Nanobody variants against barrier-to-autointegration factor

The target was barrier-to-autointegration factor from Bdelloidea.

Target sequence: MSSTTSQKFRDFTSEPLKDKQLNEVPGLGPKLASNLEQSGITKAYELLGIYLTLLKNKEYFELWIRDNAGANRHQAKQCADSIDAFCSQFL

Starting nanobody, numbered sequentially like the target: QVQLQESGGGLVQPGGSLRLSCIASGRTSDIINMGWFRQVPGKERTFVSGIRLRSGLTYYVNSVKGRFTISRDRAKNTVYLQMNSLKPEDTAVYYCAALDFETVELYWGQGTQVTVSS

This is the structural model for those sequences.
């Protein structure tokens, strides 16, 4: 783990996603989560669904989260890394 | 298992339009997303457009934004891809896919050919 790994990231990747809220995803603060909720995405597993439908293409997912949540590049990467880490660990 | 049947492909001139349909049947209760993908011979299958079935949220690869529109008819278990302003680089076999959340797998149709040529 690099020194930049947050506790939020470790918590997110070590637990089942099924009931996690959007604000539990690293890189998604209250404003970004609110933007996604207005688009009808309310749970972390729904982001997983997007990622899988994008064939686990992290670059496409980063573009998607920037476009749909208003994430900056760092936030989008953080979110994509979290979802990809979950896929690597549990799927 | 869910089964998917595409239709609506064909030959069209540049600038033309086609509408693809994908009917889902079988076990559909756990399908949360559907999408369209395309493949050129010798290359890997790539994402074109997706839709979240419950909310209706749509998303697209950048090269088709403004030209293609995905939509759904939940009563008919059908998704559509309206393809306008078609270009030769849109030539491909188009596949429908559905994501089953219980199995965490994408399930695929057999594909429909779209050819854009003058």
């Amino acid at each position: 783990m690099s020194s930049t790994t947050s506790q939020k990231f470790r918590d997110f990747t070590s637990e089942p996603l099924k009931d996690k809220q959007l604000n539990e995803v690293p890189g998604l603060g209250p404003k970004l989560a609110s933007n996604l909720e207005q688009s009808g995405i309310t749970k972390a597993y729904e982001l997983l669904g997007i990622y899988l439908t994008l064939l686990k293409n992290k670059e496409y997912f980063e573009l998607w989260i920037r476009d749909n949540a208003g994430a900056n590049r760092h936030q989008a990467k953080q979110c994509a890394d979290s979802i990809d880490a979950f896929c690597s660990q549990f799927l | 298992q869910v089964q998917l049947q595409e239709s609506g492909g064909g030959l069209v001139q540049p600038g033309g339009s086609l509408r693809l349909s994908c009917i889902a049947s079988g076990r559909t209760s756990d399908i949360i997303n559907m999408g369209w993908f395309r493949q050129v011979p010798g290359k890997e299958r790539t994402f074109v457009s997706g839709i979240r079935l419950r909310s209706g949220l749509t998303y697209y690869v950048n090269s088709v934004k403004g030209r293609f529109t995905i939509s759904r008819d939940r009563a008919k278990n059908t998704v559509y891809l309206q393809m306008n302003s078609l270009k030769p680089e849109d030539t491909a076999v188009y596949y429908c896919a559905a994501l089953d959340f219980e199995t965490v797998e994408l399930y695929w149709g057999q594909g429909t050919q779209v050819t854009v040529s003058s």

All structures were computed, and the effect of each mutation was inferred from those predictions rather than measured.

1. Relative to the starting design, I32V+L57F+F101Y made the predicted interaction with the target far weaker. In the starting binder, Ile32 in CDR1 grazed target Gly49, Leu57 in CDR2 lay against target Ser39 and Ile41, and Phe101 in CDR3 rested on target Tyr45. The variant could not be placed reliably on the target, so there were no new contacts to explain the loss or pin it on one mutation. The starting design remained the incumbent.

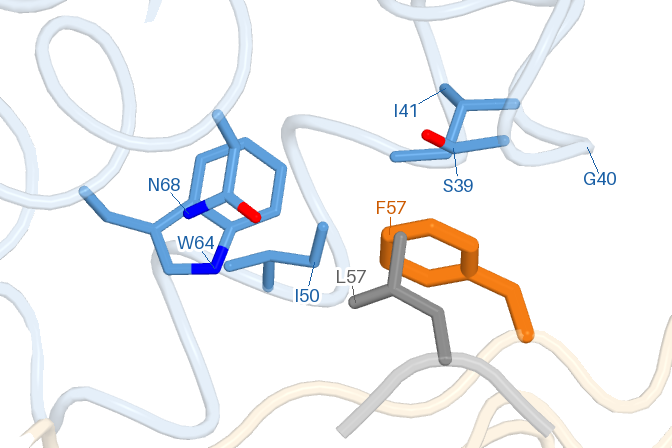
L57F near target Ser39, Ile41 and Trp64, with the old side chain in gray, the new one in orange and target residues in blue. Dashes in these pictures mark polar contacts in a single prediction; the discussion ignores those that don't recur across predictions.

2. With I32M present, the binder's predicted hold on the target tightened. Where Ile32 had only brushed target Gly49, Met32 packed against target Tyr45, suggesting that a longer, flexible side chain could reach a ring that the branched one missed. Binder Asn33 traded its hydrogen bonds to target Thr53 and the Gly49 backbone for packing on Thr53. Binder Tyr59 gained a hydrogen bond to that threonine, and binder Leu99 settled against it. This variant became the incumbent.

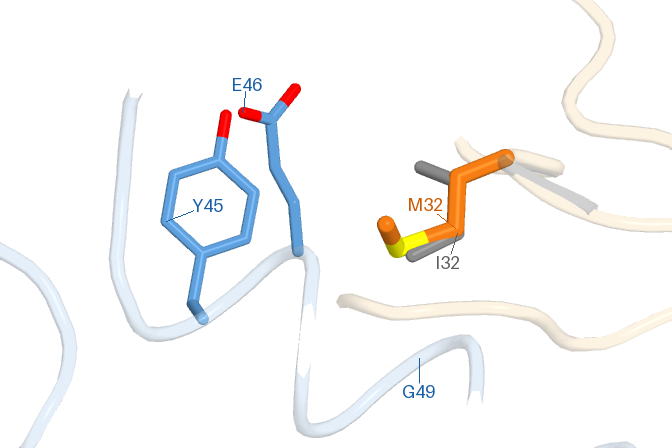
I32M with target Tyr45, Glu46 and Gly49.

3. With L57F, predicted binding came out weaker than for the incumbent. Binder Phe57 kept the leucine's contacts with target Ser39 and Ile41 and also reached target Trp64. An added aromatic contact would ordinarily look favorable, so the contacts did not explain the decline. Leu57 was retained.

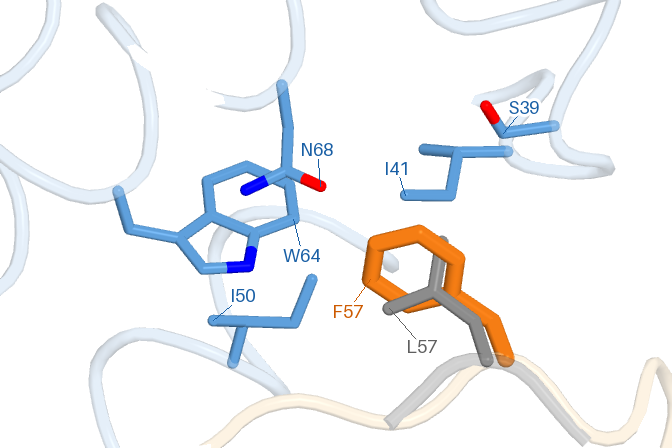
L57F with target Ser39, Ile41, Ile50 and Trp64.

4. In terms of predicted binding, N33S+S55T+Y59M was a large step backward from the incumbent. The binder adopted a different pose, in which its Ser33 hydrogen-bonded to the backbone of target Leu52 in place of the asparagine's packing on Thr53. In CDR2, binder Ser55 had skimmed target Ser39 and Gly40, whereas Thr55 found no consistent partner. Binder Met59 still covered target Ile50, Leu54 and Trp64, but merely packed on Thr53, where the tyrosine had made a hydrogen bond. Losing that bond may have helped shift the pose, although no mutation was isolated. None was kept.

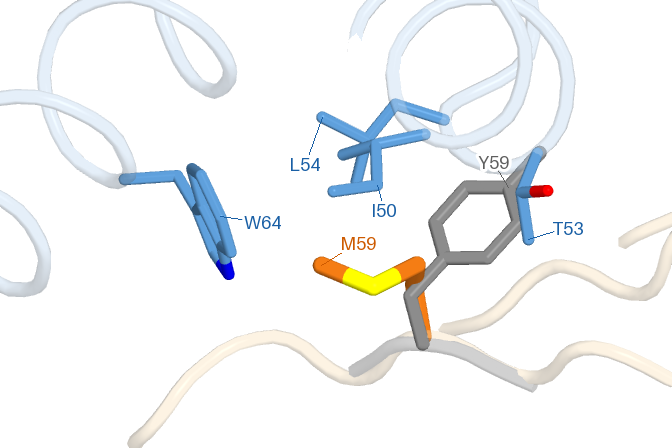
Y59M with target Ile50, Thr53, Leu54 and Trp64, the old binder superimposed on the new pose.

5. Binding was modelled for N33T+L57I+L99F, which hurt it badly. In the incumbent, binder Asn33 and Leu99 both leaned on target Thr53, with Leu99 in CDR3 also covering Gly49 and Leu52, while binder Leu57 met target Ser39 and Ile41. The variant gave no dependable complex. Branching near the backbone at 33 and 57, or the added bulk at 99, could each have spoiled the fit, and all three mutations were dropped.

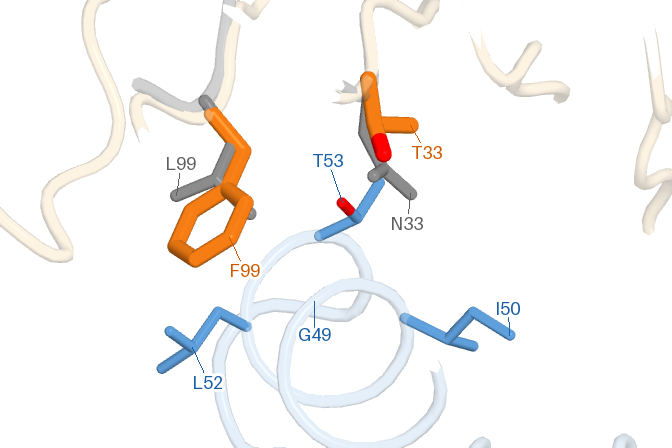
L99F and N33T with target Gly49, Ile50, Leu52 and Thr53.

6. Relative to the incumbent, L106N made the predicted interaction much weaker. Binder Leu106 in CDR3 had only light contact with target Leu52, Thr53 and Leu55, yet with asparagine there no trustworthy pose emerged. A polar amide may have been a poor neighbor for this largely nonpolar patch, or the leucine may have helped support the CDR3 loop. Leu106 stayed.

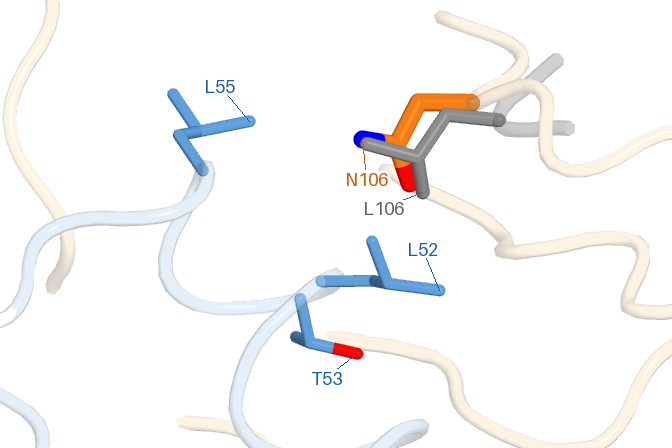
L106N with target Leu52, Thr53 and Leu55.

7. With R52I+F101S+L106F present, the binder's predicted grip held about steady. Binder Arg52 in CDR2 had made a salt bridge with target Glu46 and a hydrogen bond to the Gly40 backbone, besides packing on Ile41, Glu46 and Ile50. Ile52 kept only the contacts with the isoleucines. Binder Ser101 lost the phenylalanine's contact with target Tyr45, while binder Phe106 pressed more closely on target Leu52 and Thr53.

Elsewhere, binder Arg54 took over the bond to target Gly40, and binder Glu102 paired with target Lys18. The salt bridge from binder Lys65 to target Asp67 disappeared, as did some packing by binder Tyr59 and Leu99. Gains and losses may have cancelled, and the incumbent was unchanged.

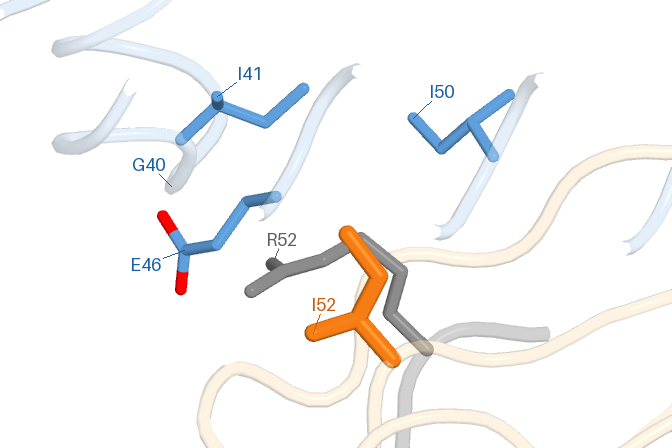
R52I with target Gly40, Ile41, Glu46 and Ile50.

8. With L99F, predicted binding came out far weaker than for the incumbent. Binder Leu99 had fitted against target Gly49, Leu52 and Thr53, but the phenylalanine variant had no reliable placement. A glycine lets a partner approach a helix closely, and that space may have been too tight for a rigid ring. This mutation alone could have accounted for the result of variant 5, and it was discarded.

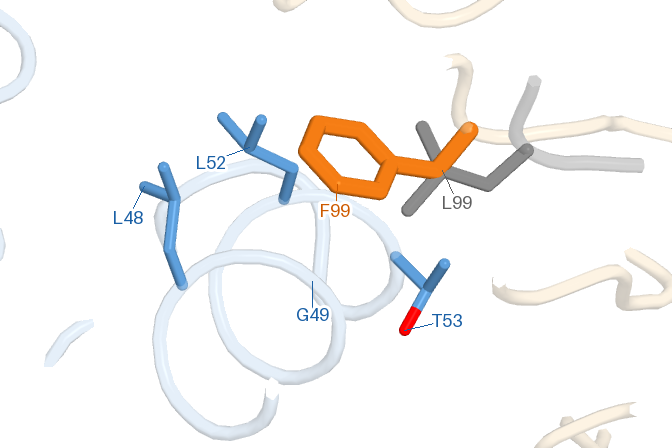
L99F with target Leu48, Gly49, Leu52 and Thr53.

9. In terms of predicted binding, L99A was a step down from the incumbent. Binder Ala99 still touched target Leu52 but no longer reached Gly49 or Thr53. Binder Asn33 shifted from target Thr53 to Gly49, and binder Val104 picked up target Leu52 and Phe90. The binder's framework lost its Val61 contact with target Tyr60 and its Lys65 salt bridge to target Asp67. Alanine appeared to underfill the space that phenylalanine had overfilled, so Leu99 was kept.

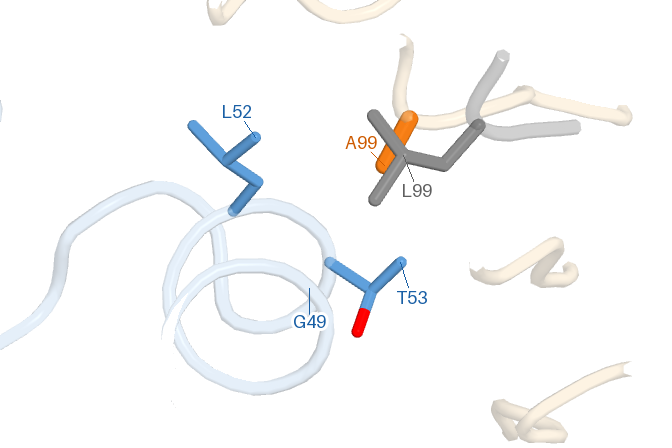
L99A with target Gly49, Leu52 and Thr53.

10. Binding was modelled for R52Y+L57I+L99V, which reduced it sharply. Binder Tyr52 replaced none of the arginine's interactions, and binder Ile57 left target Ser39 and Ile41 for a glancing touch on Gly40. Binder Val99 held target Leu52 and Thr53 but missed Gly49. Binder Val61 and Val104 also parted from target Tyr60 and Leu91, respectively. The loss probably reflected this widespread thinning of the interface, and could not be assigned to one mutation. The incumbent stood.

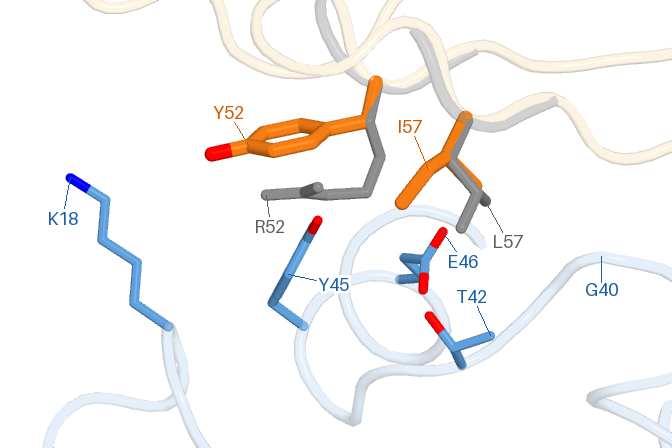
R52Y and L57I near target Gly40, Thr42, Tyr45 and Glu46, the old binder superimposed on the new pose.

11. Relative to the incumbent, R52I made the predicted interaction stronger. Binder Ile52 packed only on target Ile50, giving up the arginine's salt bridge to Glu46, its hydrogen bond to Gly40 and its other packing, while binder Asn33 gained contact with target Gly49. The contacts alone did not account for the gain. One possibility was that the salt bridge had not repaid the cost of desolvating and immobilizing a long, charged side chain. The new incumbent carried I32M+R52I.

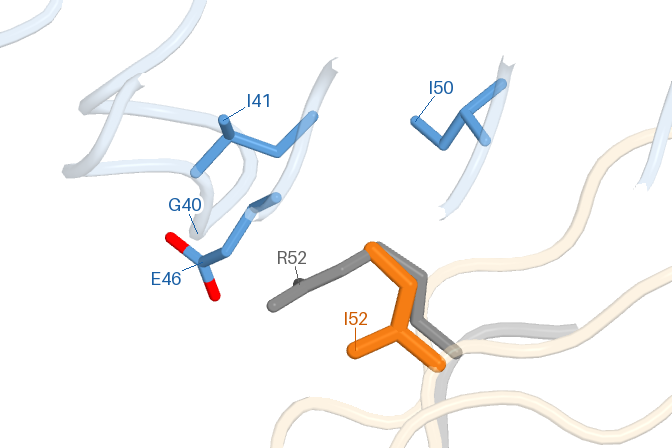
R52I beside target Gly40, Ile41, Glu46 and Ile50.

12. With L57F added to this incumbent, the binder's predicted hold stayed about the same. As in variant 3, binder Phe57 added target Trp64 to Ser39 and Ile41, but here binder Tyr59 lost contact with target Leu54. The ring seemed better tolerated beside binder Ile52 than beside Arg52, though it offered no advantage by itself. It was not adopted.

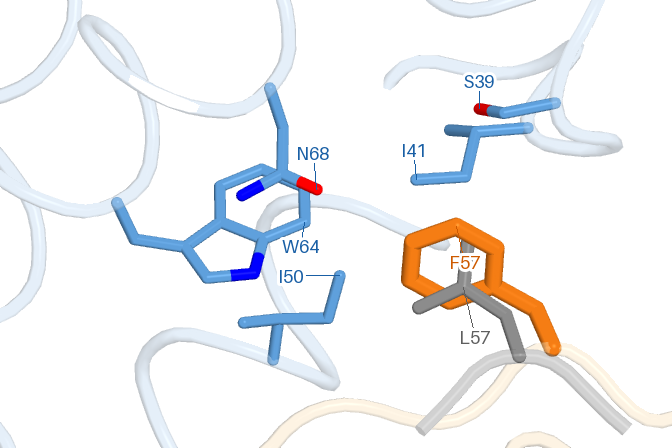
L57F beside target Ser39, Ile41, Ile50 and Trp64.

13. With L57F+F101M+V104W, predicted binding came out stronger than for the incumbent. Binder Phe57 again spanned target Ser39, Ile41 and Trp64, and binder Met101 preserved the contact with target Tyr45. In CDR3, Val104 had touched only target Leu91, whereas Trp104 spread across Tyr45, Leu48, Leu52 and Leu91. The backbone of binder Tyr60 gained a hydrogen bond to target Tyr60, while binder Ile52 and Tyr59 lost their packing on target Ile50 and Leu54, respectively.

A broad indole on a nonpolar patch was a plausible source of the gain, especially as L57F alone had been neutral, but V104W was never separated from the other mutations. All three passed into the new incumbent.

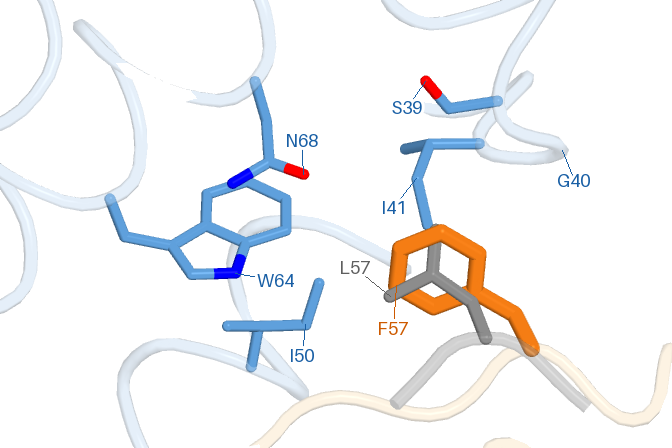
L57F near target Ser39, Gly40, Ile41 and Trp64.

14. In terms of predicted binding, L106F was a setback from the incumbent. Binder Phe106 packed on target Leu52 and Thr53, which the leucine had only grazed, but binder Leu99 lost Thr53 and binder Trp108 lost target Leu55. Binder Asn33 exchanged its packing on Thr53 for hydrogen bonds to that residue and the target Gly49 backbone, and binder Phe47 moved onto Thr53. The ring may have won its contacts at its neighbors' expense, and it was not kept.

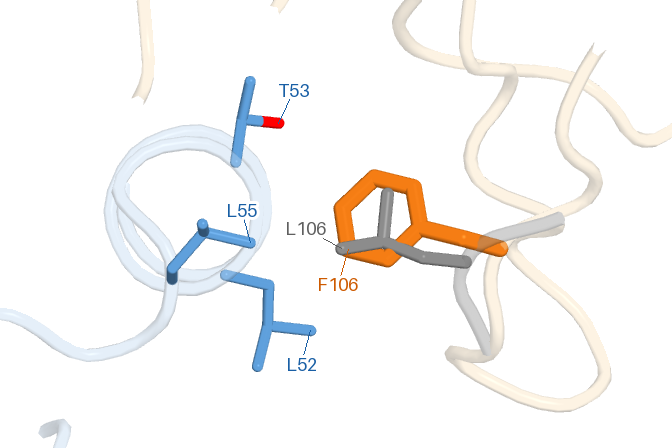
L106F with target Leu52, Thr53 and Leu55.

15. Binding was modelled for L106N on the same incumbent, and the mutation hurt it. The decline was milder than in variant 6, and this time binder Asn106 hydrogen-bonded to the backbone of target Leu52. Binder Asn33 again switched from packing to hydrogen bonding at target Gly49 and Thr53, binder Met32 gained Gly49, and binder Phe37 lost Thr53. The extra polar bonds apparently did not make up for the disturbed packing. Leu106 remained.

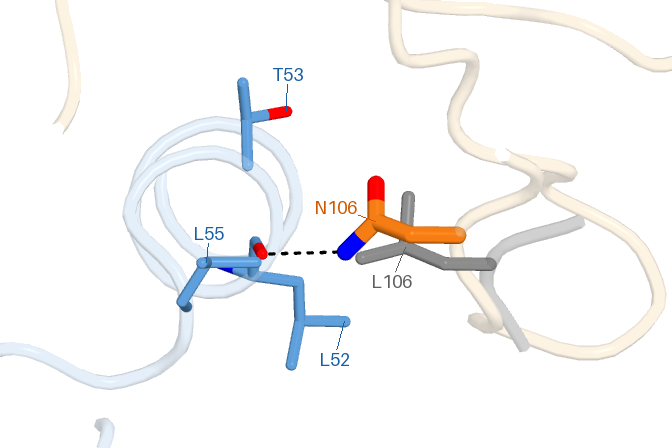
L106N beside target Leu52, Thr53 and Leu55.

16. Relative to the incumbent, N33R made the predicted interaction far weaker. Binder Asn33 had nestled against target Gly49 and Thr53. Arg33 kept Thr53 but stretched to target Glu46, packing on it and hydrogen-bonding to its backbone without forming a salt bridge. Binder Ile52 and Tyr59 regained contact with target Ile41 and Leu54, respectively, but binder Met32 came off target Tyr45 and the bond between the two Tyr60 residues was lost. A long, charged side chain probably fitted poorly at this close approach, and it was rejected.

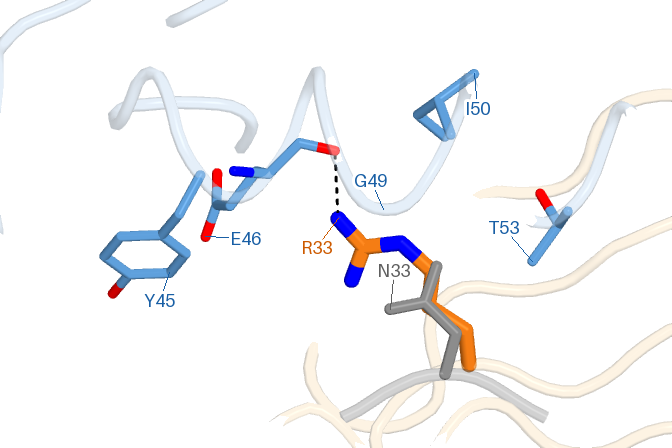
N33R with target Tyr45, Glu46, Gly49, Ile50 and Thr53.

The best design overall was variant 13, carrying I32M+R52I+L57F+F101M+V104W. Its interface was modelled with confidence, and it was predicted to bind far better than the starting nanobody.

Final sequence: QVQLQESGGGLVQPGGSLRLSCIASGRTSDIMNMGWFRQVPGKERTFVSGIILRSGFTYYVNSVKGRFTISRDRAKNTVYLQMNSLKPEDTAVYYCAALDMETWELYWGQGTQVTVSS

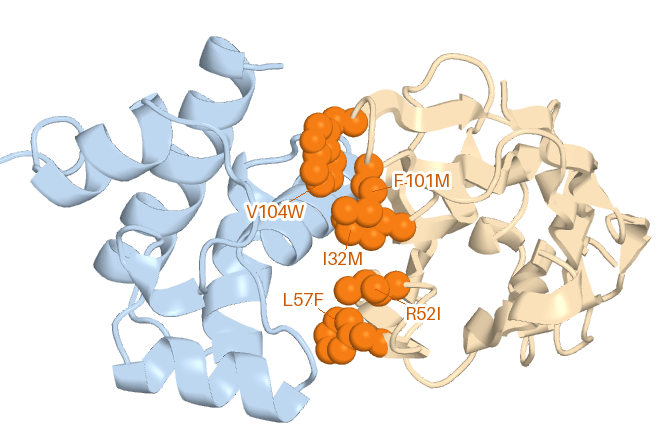
The whole final complex, with the target in pale blue, the binder in pale orange and side chains that differ from the start as orange spheres.

The predictions favored a binder that covered the target's helical face from Tyr45 to Leu54 with well-fitted, mostly nonpolar side chains. At its center, target Gly49, Leu52 and Thr53 were best served by a compact residue at binder position 33 (asparagine), leucine at 99 and a tyrosine at 59 that could hydrogen-bond to Thr53. Around target Tyr45, the preferred arrangement had methionine at binder position 32, together with Met101 and a large aromatic at 104 that also reached target Leu48, Leu52 and Leu91, although those last two choices were only tested jointly. Binder Phe57 covered target Ser39, Ile41 and Trp64 without being a gain by itself, and framework Phe37, Phe47 and Trp108 completed the surface over target Thr53, Leu54 and Leu55.

The predictions argued against arginine at binder position 33, phenylalanine or alanine at 99, and asparagine or phenylalanine in place of the lightly touching Leu106. They also preferred isoleucine at 52 to an arginine paired with target Glu46. On this target, an extra salt bridge, hydrogen bond or aromatic contact did not by itself signal better predicted binding, and preserving the surrounding fit appeared to matter more.